# Reading a nanobody's interface with a ribonuclease P protein

A proline on one of the target's strands, surrounded by side chains from a nanobody's second binding loop, is the landmark of this site. The target is the ribonuclease P protein component from Halieaceae. Every structure here is a model, and every effect on binding is computed rather than measured.

Target sequence: MTDSKQDSSFGRHKRLLTKSDYQHVFDNAPFKASSQSFLLLAKPSLGDTSRLGLVIAKKHIKTAVGRNRVKRQARELFRCQKEGALPLDMILLARSGAGSLDTKFIRIAITKMIEKVQTQASRNVSEHRKANASVAD

Starting nanobody: EVQLVESGGGLVQAGESLRLSCAASGSLSGLYGIGWYRQPPGKQREGVAAIYFGYMIEYAESVKGRFAISKANAKNTVYLQMNSLRPEDTAVYYCKVHLLRGAYWGQGTQVTVSS

Residues are numbered sequentially along each chain, not by an antibody scheme, and CDR1 to CDR3 are the binding loops. Each variant is compared with the baseline, the best design so far. Replacements are always in the binder.

## 1. S29R+G30F

In CDR1, Ser29 grazes target Arg129, and Gly30 grazes both Arg129 and Val125. With S29R+G30F, the binder is predicted to bind about as before. Phe30 packs against Arg129, Arg29 finds no lasting partner, and binder Glu58 now touches target His24. Added contact does not necessarily bring a gain, and the baseline stays.

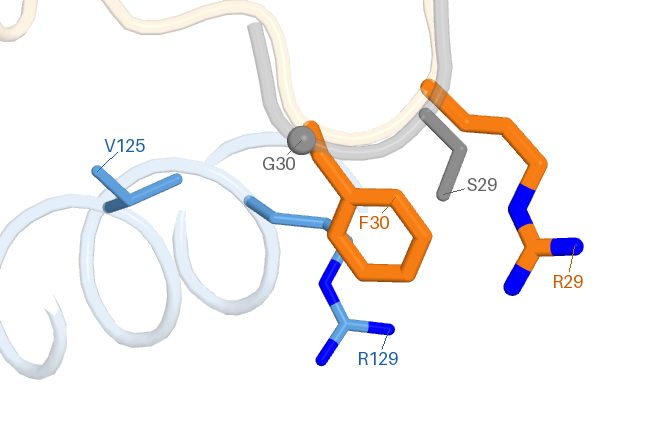
S29R+G30F near target Val125 and Arg129, with old side chains gray, new ones orange and target residues blue. These views use one predicted model apiece and draw its polar contacts as dashes; some don't hold up in repeat predictions, and the text doesn't count them.

## 2. L100I

Leu100 in CDR3 rests on a hydrophobic pair, target Leu86 and Val125. With L100I, predicted binding holds. Isoleucine keeps Val125 but loses Leu86, so this patch seems to tolerate a differently branched aliphatic side chain. Leucine stays.

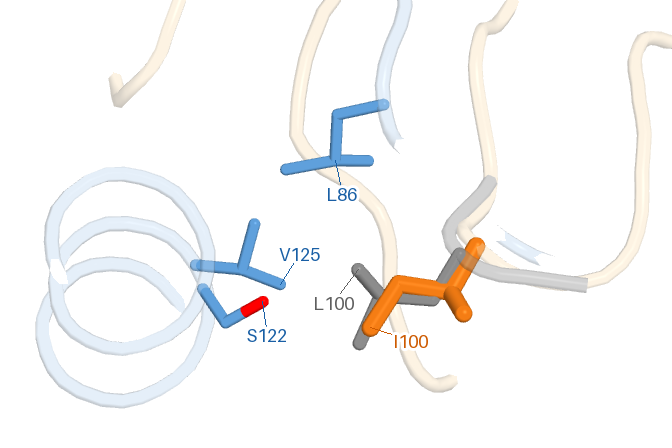
L100I with target Leu86, Ser122 and Val125.

## 3. Y52A+E58G

In CDR2, Tyr52 lies against the landmark proline, target Pro44, and hydrogen-bonds to the backbone of Ser45. Glu58 forms a salt bridge with target Lys43. When introduced together, Y52A+E58G impair predicted binding and are dropped. No reliable pose emerges. Removing a ring and a charged group probably leaves too little to hold the loop against the target, though the two effects cannot be separated.

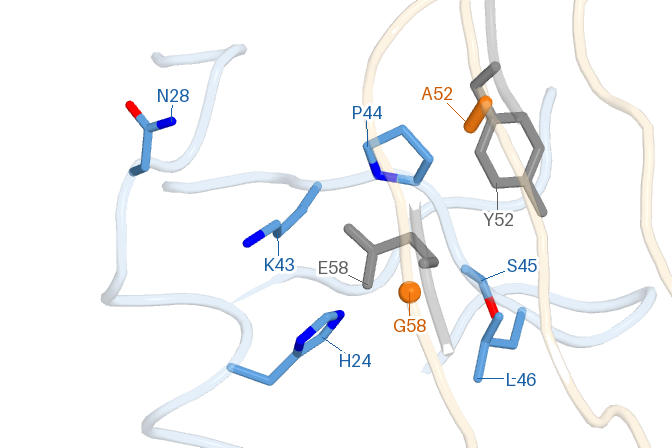
Y52A+E58G around target Lys43, Pro44 and Ser45.

## 4. F53E

Phe53 in CDR2 bridges target Phe31 and Pro44 on one side and the helix carrying Asn124, Val125 and His128 on the other. According to the model, F53E decreases binding, so phenylalanine stays. The variant's position on the target is uncertain. Glutamate likely cannot match the ring's nonpolar packing, and burying its charge would be costly.

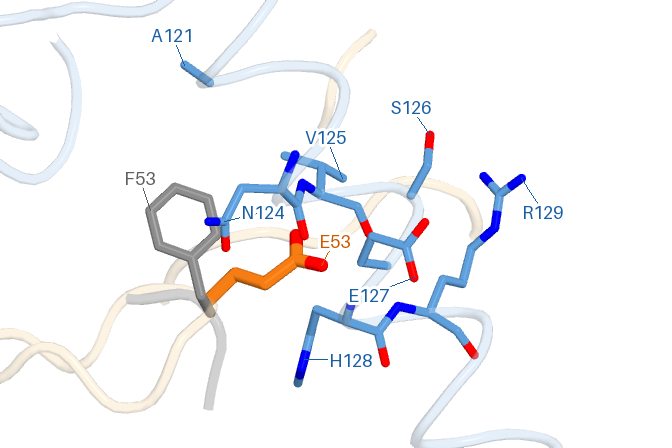
F53E laid onto the earlier design's pose, near target Asn124, Val125 and His128.

## 5. Y59E

Tyr59, at the end of CDR2, only brushes target Leu46. Following Y59E, the binder is expected to bind about as strongly as before. Glutamate brushes the same leucine, suggesting that the ring contributes little to the interface. The baseline is unchanged.

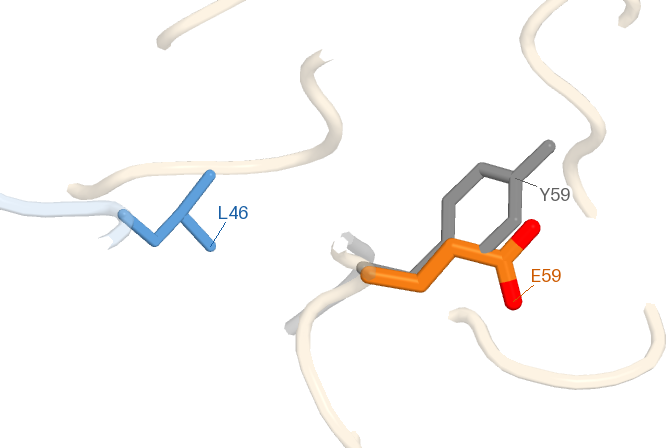
Y59E beside target Leu46.

## 6. Y59P

The same Tyr59, with its light touch on target Leu46, now becomes proline. Relative to the baseline, Y59P is predicted to disfavor complex formation and is set aside. There is no dependable pose to inspect. Since glutamate is tolerated, the likely problem is the backbone: proline lacks an amide hydrogen and restricts the chain's shape.

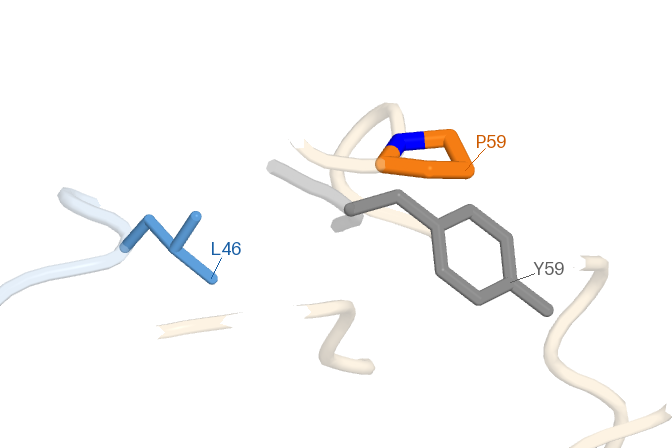
Y59P beside target Leu46.

## 7. L31I+E58R

Leu31 in CDR1 skims target Val125 and His128, while Glu58 pairs with target Lys43. Carrying L31I+E58R, the binder is predicted to bind more readily, and this becomes the baseline.

The pose shifts. Ile31 remains peripheral, near target His128 and Asn132. Arg58 packs against His24 and Leu46, hydrogen-bonds to His24 and the Pro44 backbone, and forms a salt bridge with Asp89, despite the like charge of target Arg51 nearby. Arginine's reach and multiple hydrogen-bond donors plausibly suit this polar patch, but neither replacement is tested alone.

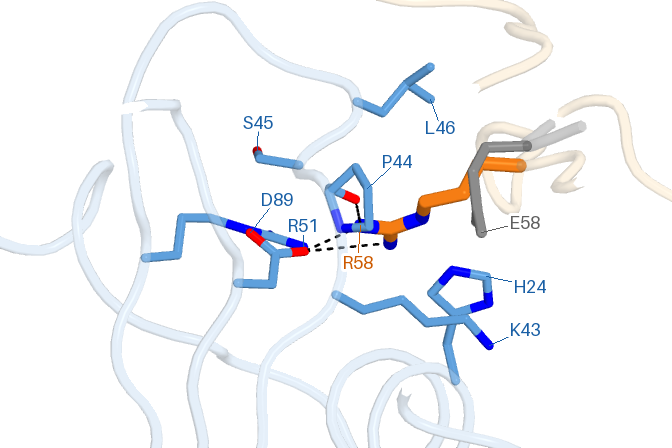
E58R among target His24, Pro44, Leu46, Arg51 and Asp89.

## 8. Y32N+Y52R

Tyr32 in CDR1 covers target Leu86 and Val125, and Tyr52 meets target Pro44 and Ser45. With Y32N+Y52R, computed binding worsens sharply, and both tyrosines stay. The model finds no convincing pose. A short amide and a charged chain are probably poor substitutes for rings on these largely nonpolar surfaces, although either change could dominate.

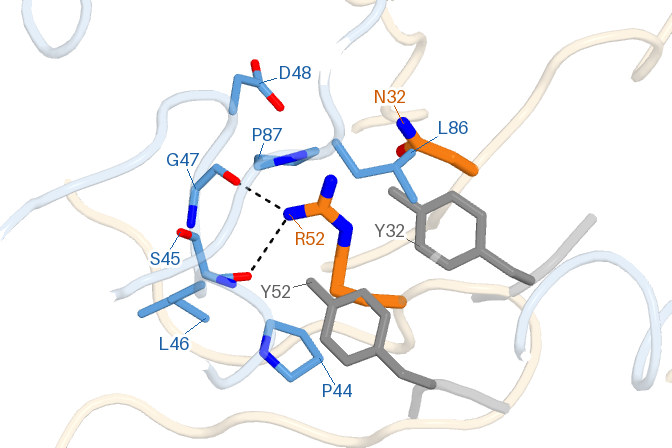
Y32N+Y52R near target Pro44, Ser45, Leu86 and Pro87.

## 9. K96R

Lys96, at the base of CDR3, forms a salt bridge with target Asp48. When introduced into the baseline, K96R has little effect on predicted binding. Arginine keeps the charge but only grazes target Leu46, Gly47 and Asp48, so the salt bridge may be dispensable. Lysine is retained.

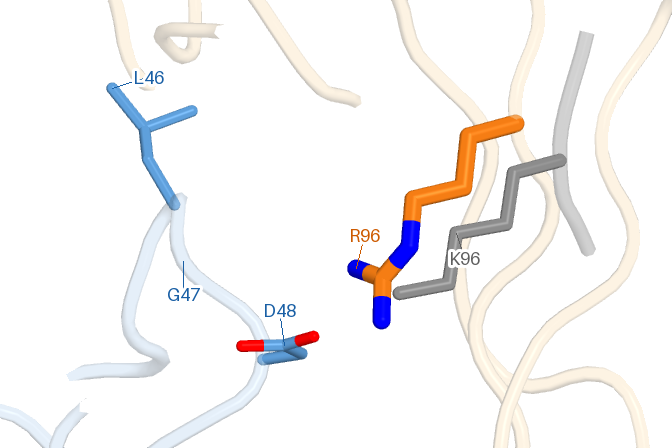
K96R with target Leu46, Gly47 and Asp48.

## 10. F53T+L99R

Phe53 packs on target Phe31, Pro44, Asn124 and Val125, with its backbone hydrogen-bonded to His128. Leu99 in CDR3 has no consistent target contact. According to the model, F53T+L99R greatly decreases binding and is discarded. No pose can be trusted. As with F53E, losing the bridging ring is a likely cause, but Arg99 may contribute too.

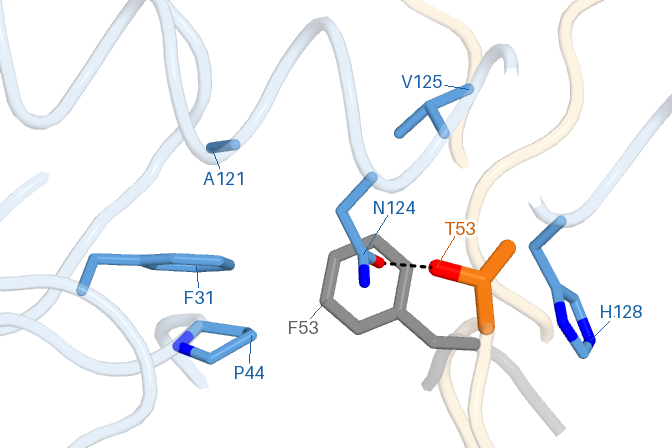
F53T among target Phe31, Pro44, Asn124, Val125 and His128.

## 11. Y52F

Tyr52 offers its ring to target Pro44 and a hydrogen bond to the Ser45 backbone. Following Y52F, the binder is predicted to bind more strongly, giving a new baseline. Phe52 keeps the proline contact without the hydrogen bond. Perhaps that bond does not repay the cost of stripping water from the hydroxyl. The ring appears to be the useful part, consistent with the losses in the paired variants containing Ala52 or Arg52.

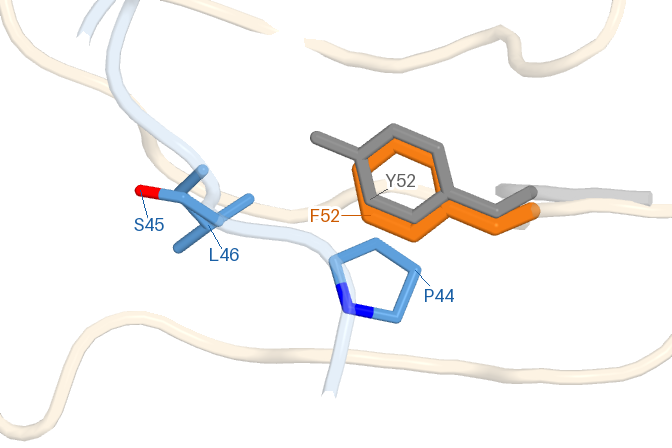
Y52F with target Pro44, Ser45 and Leu46.

## 12. H98Q

His98 in CDR3 makes only glancing contact with target Leu46. Relative to the baseline, H98Q is predicted to favor complex formation strongly and is carried forward.

The pose shifts, and Gln98 packs against target Pro87. Binder Tyr32 gains packing on Pro44 and Pro87, plus a hydrogen bond to the Pro87 backbone. The slimmer, more flexible glutamine may allow a closer fit, so that much of the benefit comes through another residue.

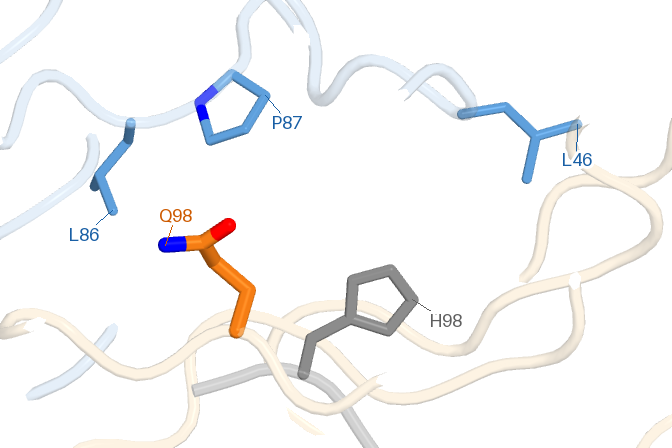
H98Q near target Leu46, Leu86 and Pro87.

## 13. I31V

Ile31 now lightly touches target Val125. With I31V, the binder is expected to bind much as before. The Val31 backbone hydrogen-bonds to target Asn132, but side-chain size seems to matter little at this edge. Isoleucine stays.

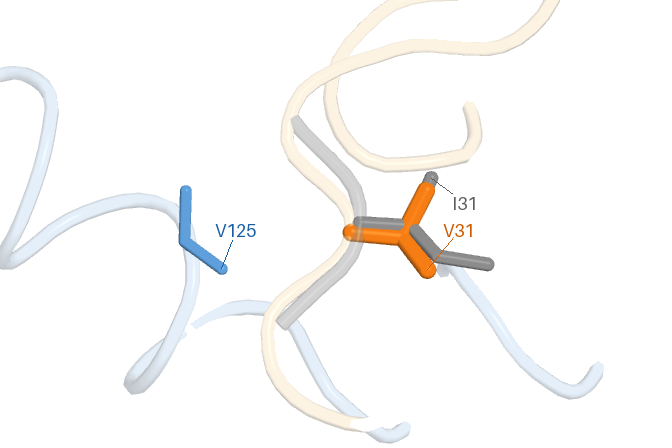
I31V beside target Val125.

## 14. Q98G

Gln98 rests against target Pro87. With Q98G, predicted binding worsens, so glutamine stays. Glycine makes no sustained contact, and binder Tyr55 loses its hydrogen bond to target Asn124 and its packing on His128, although the Phe53 backbone gains a bond to His128. Simply making room at position 98 appears insufficient: a side chain that reaches Pro87 probably helps seat the binder.

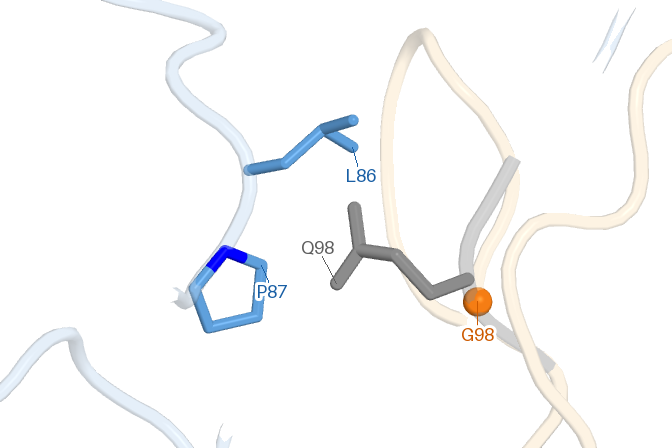
Q98G with target Leu86 and Pro87.

## 15. M56W

Met56 in CDR2 lies across target Pro30, Lys43 and Pro44. When introduced into the baseline, M56W severely impairs predicted binding and is not kept. Tryptophan retains Lys43 and Pro44 but loses Pro30. Binder Glu61 gains a hydrogen bond to target His24, while Arg58 loses its own. Binder Tyr55 also loses its bond to Asn124, and Tyr37 its packing on Gly47. The bulky, rigid ring likely unsettles a fit that flexible methionine accommodates.

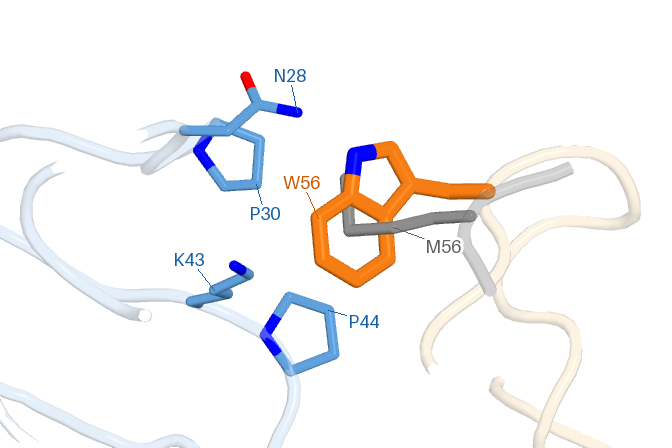
M56W with target Pro30, Lys43 and Pro44.

## What this target wants

The best design carries L31I+Y52F+E58R+H98Q. It is predicted to bind far better than the starting nanobody, with a confidently modelled interface.

Final nanobody: EVQLVESGGGLVQAGESLRLSCAASGSLSGIYGIGWYRQPPGKQREGVAAIFFGYMIRYAESVKGRFAISKANAKNTVYLQMNSLRPEDTAVYYCKVQLLRGAYWGQGTQVTVSS

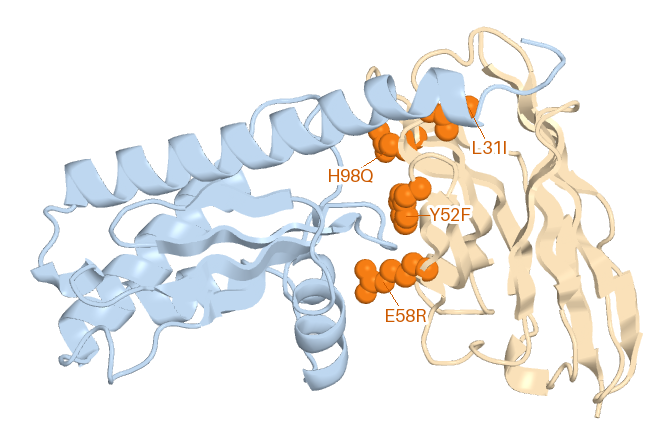
The final complex, with the target pale blue, the binder pale orange and side chains that differ from the start as orange spheres.

The predictions favor nonpolar packing around target Pro44: phenylalanine at binder positions 52 and 53, and flexible methionine at 56. Around target Leu86, Pro87 and Val125, they favor Tyr32, Gln98 and an aliphatic residue at 100. Arg58, introduced alongside Ile31, appears to suit the polar patch at target His24 and Asp89. Binder Tyr37 and Tyr55 add hydrogen bonds to the Leu46 backbone and Asn124, though neither is varied.

Positions 29 to 31 and 96 tolerate the replacements tried against an otherwise unchanged baseline. The predictions argue against trading the rings at 32, 52 and 53 for small or charged side chains, with only position 53 tested that way alone. They also disfavor tryptophan at 56, proline at 59 and glycine at 98.